Side-chain swaps in a nanobody against a Corynebacterium DUF4259 protein

The target is a DUF4259 domain-containing protein from Corynebacterium.

Target sequence: MVAWLARRSGNAVELSRAFVELGLEELGGNYTDTELPQGDAFLIAAALAAVAAQAKKNKGTVNLAEWGERGEVALGRDVPRLTQLATAMKYFALAPEDHRVSQRWDEDTLTALADEAESLRGELD

Starting nanobody, numbered sequentially along the chain: QLQLVESGGGLVQAGGSMRLSCAASRNFHPLWIGWHRQAPGKQRELVAKISSRGTNYADSVKGRFTISRDNTKNTVYLQMNSLKVEDTAVYYCAALAFPDFREYWGQGTQVTVSS

Predicted complex (target, then binder):
Amino acid sequence: MVAWLARRSGNAVELSRAFVELGLEELGGNYTDTELPQGDAFLIAAALAAVAAQAKKNKGTVNLAEWGERGEVALGRDVPRLTQLATAMKYFALAPEDHRVSQRWDEDTLTALADEAESLRGELD
Amino acid sequence: QLQLVESGGGLVQAGGSMRLSCAASRNFHPLWIGWHRQAPGKQRELVAKISSRGTNYADSVKGRFTISRDNTKNTVYLQMNSLKVEDTAVYYCAALAFPDFREYWGQGTQVTVSS
């Protein structure tokens, strides 16, 4: 996902296009049980939520250097997709066990991810 | 590119103490960060880690080792006390970074405990 943004450095990026190109749009907000080409659907959604939260703090821009890539992108506001991301974060925080990704890591790691998901939900609000 | 670099290893007598350091090349947000070790001919095992829920230790080091983090220096420490010969291993700093979900590993530092 971060590499996908890096290829668009210097440009505006729309969440609607990101959702389509990353495969999230077809899932209709249900990210619990799908592996996409770029990885687990929930993890892609969580990464986009982190990007959106940073953009909100930085007047609509995201500096990719903090995530190991070069450049900066501008992220347009997209209330329906931000709401979809916030809802996905809320659901993970409430029920991590419903997600296939819960099989990937131990309980302490899943708890840390659940805490981060709840924080992102609040920031996207 | 995030890099983790270990230091502080070496030779120590049994019963002694040693402190390992792990410096990150930049600020980053870990889901967890900590230490693993690999003794000759054995699989790599978790020693200690820090996450948002606190610290976790392997049973074999509990009460003897302490992990700590200094966010102002992007550095994680492993204080090792009451060292035993079976603590001899290569110690690796490792982290799971958010939000790219990549594991980052240092090159390792040798700790040798002599009787």
């Amino acid at each position: 996902m971060v590499a996908w943004l890096a290829r668009r450095s210097g440009n505006a990026v729309e969440l609607s296009r990101a959702f389509v190109e990353l495969g999230l749009e077809e899932l209709g907000g249900n990210y619990t049980d799908t592996e996409l080409p770029q990885g687990d659907a929930f993890l892609i959604a969580a990464a986009l939520a982190a990007v959106a939260a940073q953009a909100k703090k930085n007047k609509g821009t995201v500096n990719l250097a903090e995530w190991g890539e070069r450049g900066e992108v501008a992220l347009g506001r997209d209330v329906p997709r931000l709401t979809q991301l916030a809802t996905a974060m809320k659901y993970f925080a409430l029920a991590p066990e419903d997600h296939r990704v819960s099989q990937r890591w131990d309980e302490d790691t899943l708890t840390a991810l659940a805490d981060e998901a709840e924080s992102l939900r609040g920031e996207l609000d | 590119q995030l890099q983790l670099v270990e230091s502080g290893g070496g030779l120590v007598q049994a019963g002694g103490s040693m402190r390992l350091s792990c410096a990150a090349s930049r600020n980053f947000h870990p889901l967890w960060i900590g230490w693993h070790r690999q003794a000759p001919g054995k699989q790599r095992e978790l020693v200690a880690k820090i996450s948002s829920r606190g610290t976790n230790y392997a049973d074999s080091v509990k009460g003897r080792f302490t992990i700590s983090r200094d966010n102002t220096k992007n550095t994680v420490y492993l204080q090792m006390n009451s060292l035993k010969v079976e603590d001899t291993a290569v110690y690796y700093c490792a982290a799971l970074a958010f939000p790219d979900f990549r594991e980052y590993w240092g090159q390792g530092t040798q700790v040798t405990v002599s009787s």

All structures and binding effects here are model predictions, so experiments might show something different.

With Trp32Gln, in the binder's CDR1, the modelled complex seems more loosely bound than the starting one. Trp32 rests against target Thr109, whereas the mutant cannot be placed reliably on the target. The smaller, more polar glutamine probably cannot replace the broad indole surface.

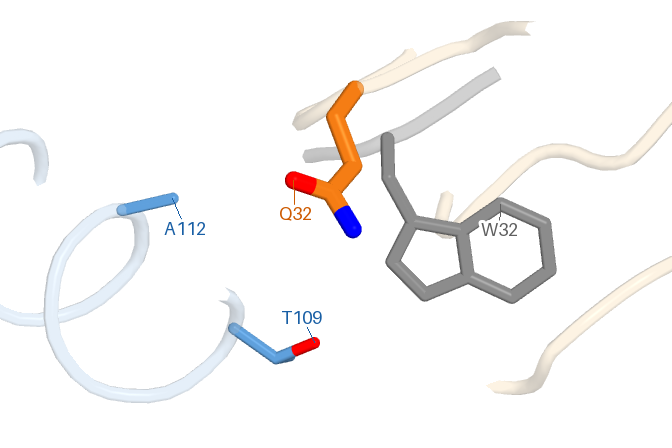
Trp32Gln, with the old side chain in gray, the new one in orange and target Thr109 and Ala112 in blue. Here and below, any dashes link polar atoms that lie close in one sampled model; the text counts only contacts that most of the models share.

The binder bearing Trp32Phe is predicted to stick far worse than the starting design. No dependable binding arrangement emerges, so there are no new contacts to compare. An aromatic ring alone appears insufficient beside target Thr109, and Trp32 stays.

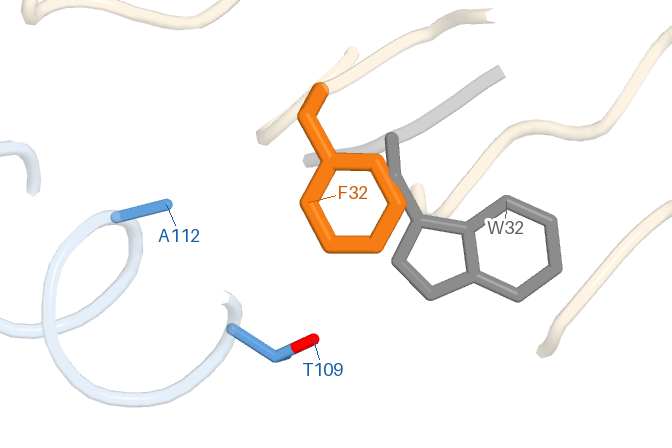
Trp32Phe beside target Thr109 and Ala112.

For Lys49His + Phe101Ile, the computed verdict is a greatly impaired binder. Lys49 in CDR2 forms a salt bridge with target Asp106, and Phe101 in CDR3 lies against target Leu43, Ala46, Trp105 and Leu113. The mutant's position is uncertain. Losing either the full positive charge or the aromatic bulk could be responsible, and both swaps are dropped.

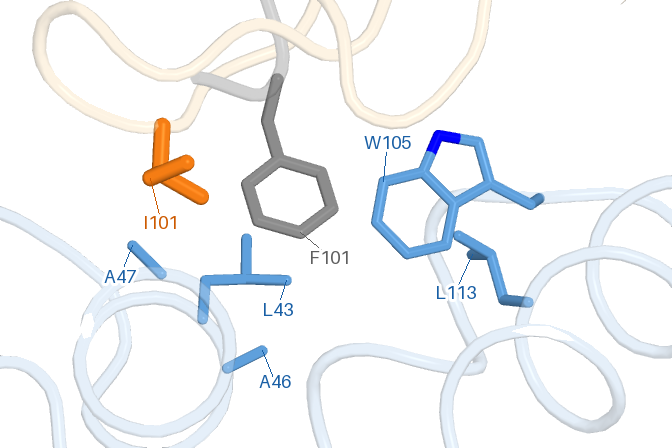
Phe101Ile among target Leu43, Ala46, Ala47, Trp105 and Leu113.

With Gly54His, in CDR2, the predicted complex seems more tightly bound. Glycine makes no lasting contact, while histidine lies against target Asp108 and hydrogen bonds to it. Binder Ser52 also gains contact with target Ala112. A hydrogen bond donor plausibly suits this acidic stretch of helix, and the mutant becomes the best design so far.

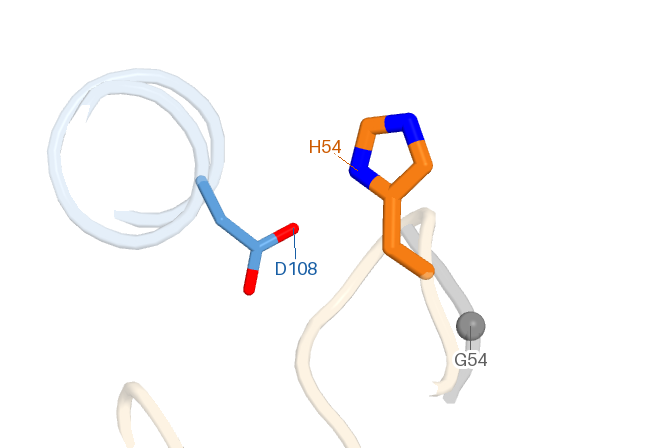
Gly54His next to target Asp108.

The binder bearing Ser52Arg + Arg53Leu, both in CDR2, is expected to stick better than the best design so far. Before the swaps, Ser52 touches target Ala112 and hydrogen bonds to Asp115, while Arg53 touches target Thr111 and forms a salt bridge with Asp115. Afterwards, both new side chains lie against Asp115, and Arg52 pairs with target Glu116.

Binder Trp32 also gains a hydrogen bond to target Thr109, and binder Leu31 and Lys49 reach target Glu116 and Asp108 respectively, although His54 leaves Asp108. Moving the arginine may seat the binder better along the helix, but neither swap can be credited alone. Both are carried forward.

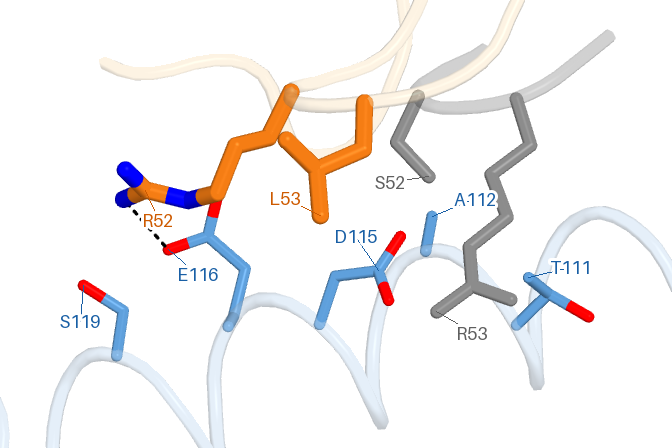
Ser52Arg + Arg53Leu with target Thr111, Ala112, Asp115, Glu116 and Ser119.

For Phe101Val, the prediction is a severely impaired binder. Phenylalanine spans target Leu43, Trp105 and Leu113, of which valine reaches only Trp105. Binder Trp32 also loses its hold on target Thr109. Valine seems too small for this hydrophobic patch, so Phe101 stays.

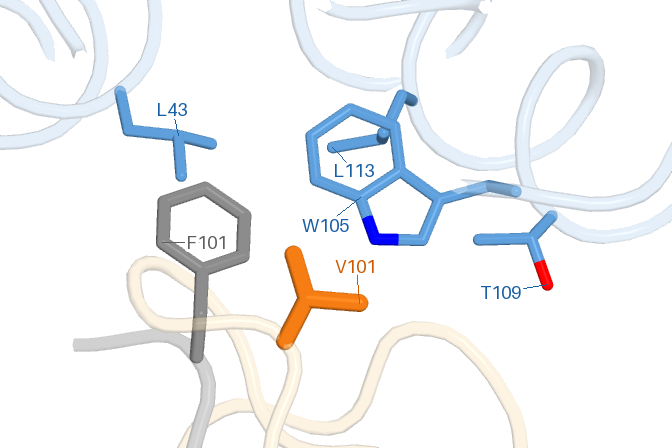
Phe101Val with target Leu43, Trp105, Thr109 and Leu113.

With Trp32Tyr, the modelled complex seems far more loosely bound than with the best design so far. Tyrosine still touches target Thr109 but lacks tryptophan's hydrogen bond to it, and binder His29 no longer rests on target Glu116. Together with the glutamine and phenylalanine results, this suggests that the site favors the indole's particular shape and donor position.

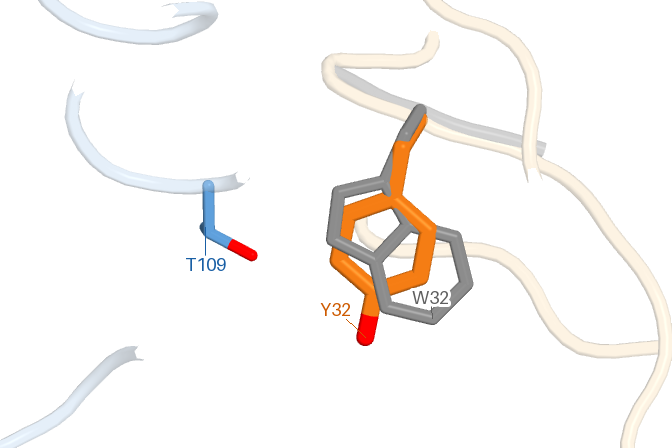
Trp32Tyr beside target Thr109.

The binder bearing Ser51Tyr, in CDR2, is predicted to stick much worse than the best design so far. Serine only grazes target Ala112, whereas tyrosine presses against Asp108 and Ala112. However, binder Lys49 loses a salt bridge to Asp108, and binder Leu31 and His54 part from target Glu116 and Thr111 respectively. The bulky ring probably displaces its neighbors, and the swap is dropped.

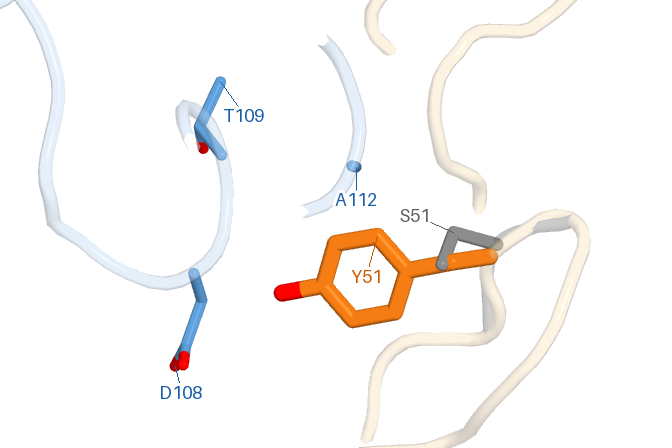
Ser51Tyr with target Asp108, Thr109 and Ala112.

For Arg52Ile, the computed verdict is a greatly impaired binder. Arginine lies along target Asp115 and pairs with Glu116, while the mutant has no trustworthy placement. A short, branched, uncharged side chain cannot form that salt bridge and likely fits poorly among the carboxylates. Arg52 stays.

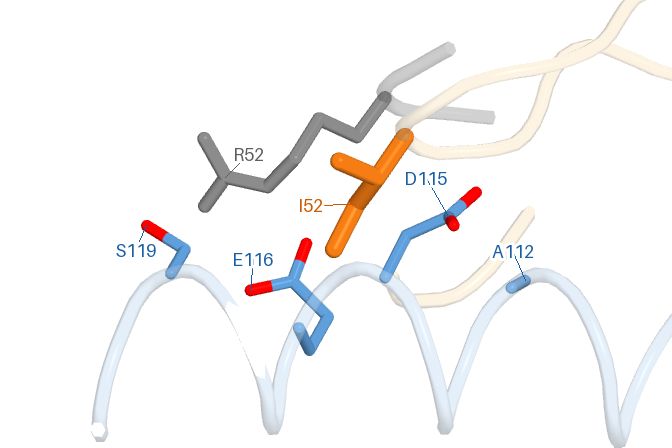
Arg52Ile laid onto the earlier design's pose, with target Ala112, Asp115, Glu116 and Ser119.

With Leu53Val + Leu96Tyr, the predicted complex seems more loosely bound. Valine keeps leucine's contact with target Asp115. In CDR3, Leu96 only brushes target Trp105 and Thr109, while tyrosine lies against both and hydrogen bonds to Trp105. Meanwhile, binder His29 and Leu31 leave target Glu116, with His29 turning to target Glu66 and Trp67. These mixed changes do not clearly explain the loss, and neither swap is kept.

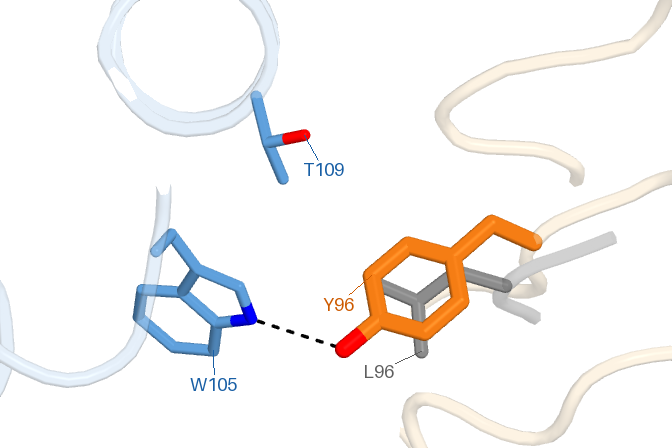
Leu96Tyr beside target Trp105 and Thr109.

The binder bearing Ser51Trp + Arg52Tyr is expected to stick worse than the best design so far. Tryptophan extends serine's faint contact with target Ala112 across Asp108, Thr111 and Ala112. Tyrosine stays against target Asp115 but replaces the Glu116 salt bridge with a hydrogen bond and packing. Binder Leu53, His54 and Phe98 lose contact with target Asp115, Thr111 and Leu113 respectively. Crowding, the lost charge or both may be responsible, and the pair is dropped.

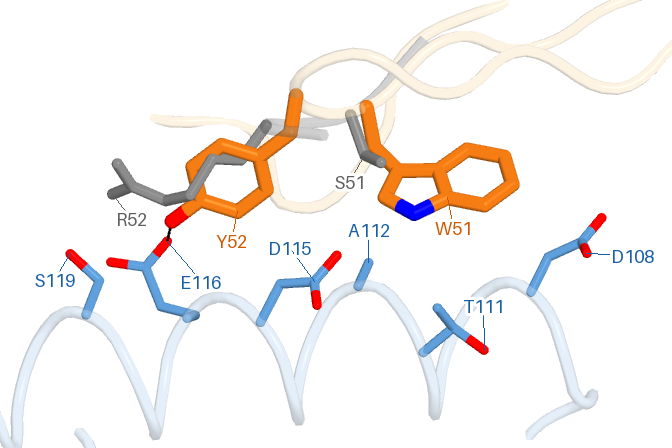
Ser51Trp + Arg52Tyr with target Asp108, Thr111, Ala112, Asp115, Glu116 and Ser119.

For Lys49Leu + Arg52Thr, the prediction is a severely impaired binder. In the best design so far, Lys49 pairs with target Asp106 and Asp108, and Arg52 with target Glu116. The mutant's contacts cannot be assigned reliably. Removing both charges from an acidic interface is a likely cause, though their shares cannot be separated.

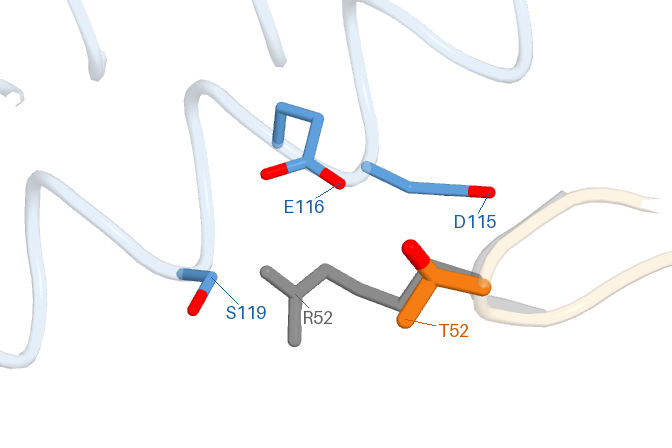
Arg52Thr laid onto the earlier design's pose, with target Asp115, Glu116 and Ser119.

With Glu103Lys, in CDR3, the modelled complex seems more tightly bound. Neither side chain holds a persistent contact with the target. Elsewhere, binder His29 shifts from target Glu116 to Glu66 and Trp67, and binder Phe98 leaves target Leu113. Similar shifts occur in mutants that fare worse, so the contacts do not explain the gain. Reversing the charge may improve longer-range attraction to the acidic target. This mutant becomes the best design so far.

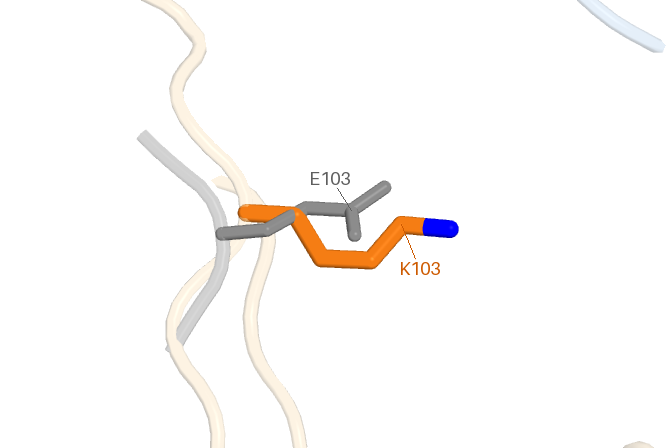
Glu103Lys, with no target residue close enough to be drawn.

The binder bearing Arg26Leu + Leu31Tyr, both in CDR1, is predicted to stick far worse than the best design so far. Arg26 hydrogen bonds to the backbone of target Glu66, and Leu31 nestles among target Trp105, Ala112, Leu113 and Glu116. How the mutant sits is unclear. A leucine side chain cannot donate that bond, and tyrosine may overfill the space at 31, so either swap could be the cause.

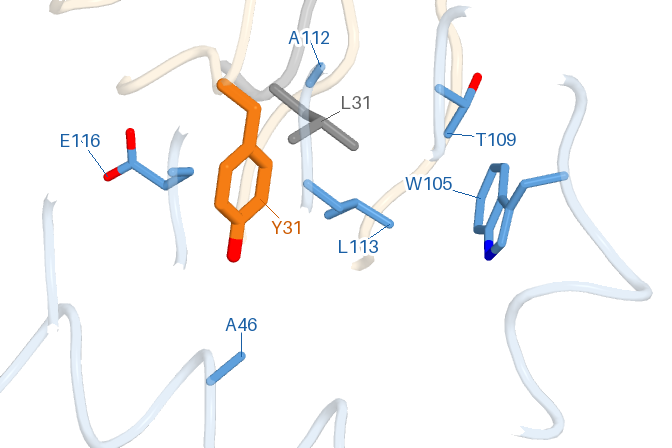
Leu31Tyr among target Ala46, Trp105, Thr109, Ala112, Leu113 and Glu116.

For His54Pro, the computed verdict is a greatly impaired binder. His54 by now touches target Thr111 and hydrogen bonds to Asp115, whereas the mutant finds no convincing fit. Since glycine is tolerated here in the starting design, proline may do harm by constraining the CDR2 backbone as well as by removing the donor. His54 stays.

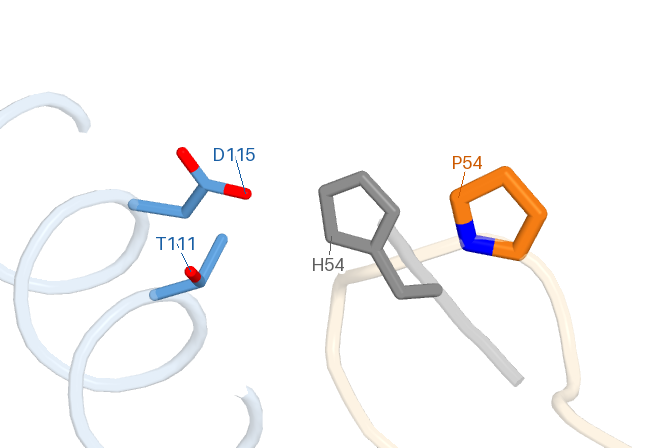
His54Pro beside target Thr111 and Asp115.

With Arg26Lys, the predicted complex seems more loosely bound. Arginine's hydrogen bond to the backbone of target Glu66 gives way to one from lysine to the backbone of Gly68, which it also touches. Binder His29 now bonds to the Glu66 backbone and loses its packing there, and binder Arg52 lifts off target Asp115. The charge is unchanged, so arginine's reach and bonding geometry probably matter. The swap is dropped.

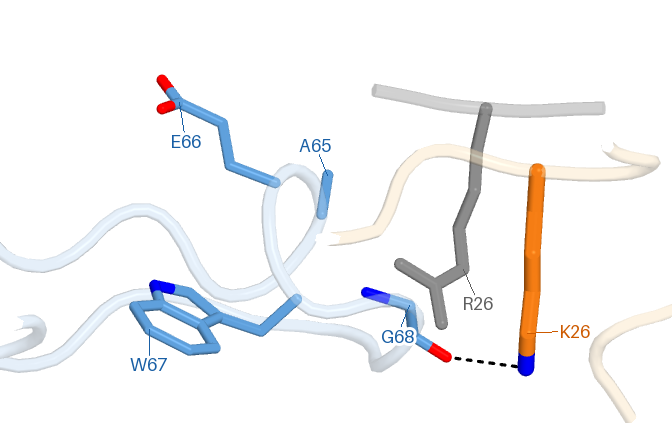
Arg26Lys with target Ala65, Glu66, Trp67 and Gly68.

The best design overall carries Ser52Arg + Arg53Leu + Gly54His + Glu103Lys. It is predicted to bind far better than the starting nanobody, and its interface is modelled with confidence.

Final sequence: QLQLVESGGGLVQAGGSMRLSCAASRNFHPLWIGWHRQAPGKQRELVAKISRLHTNYADSVKGRFTISRDNTKNTVYLQMNSLKVEDTAVYYCAALAFPDFRKYWGQGTQVTVSS

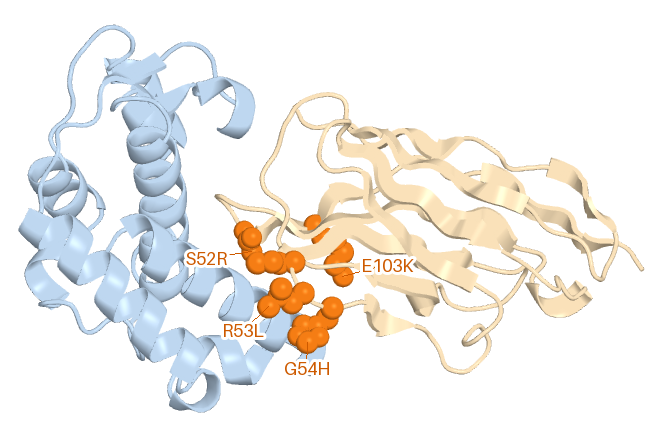
The whole final complex, with the target in pale blue, the binder in pale orange and the side chains that differ from the start as orange spheres.

The predictions favor a CDR2 that offers positive charges and hydrogen bond donors to the target's acidic face. Binder Lys49 pairs with target Asp106 and Asp108, Arg52 pairs with Glu116, and His54 and Asn56 bond to Asp115 and Asp108 respectively. Leucine serves at 53 alongside Arg52, and lysine is preferred to glutamate at 103 despite making no steady contact.

In CDR1, they favor arginine at 26 for the target Glu66 backbone and tryptophan at 32 against Thr109. The target's hydrophobic surface around Leu43, Trp105 and Leu113 is met by binder Leu31 and a large aromatic side chain at 101. Binder Phe98 and Pro99 add further nonpolar packing, though no swap tests them.

The predictions argue against smaller side chains at 32 or 101, bulky rings at 51, proline at 54, lysine at 26 and loss of the arginine at 52. Replacing Lys49 or enlarging Leu31 or Leu96 also looks unfavorable, but that evidence comes only from paired swaps.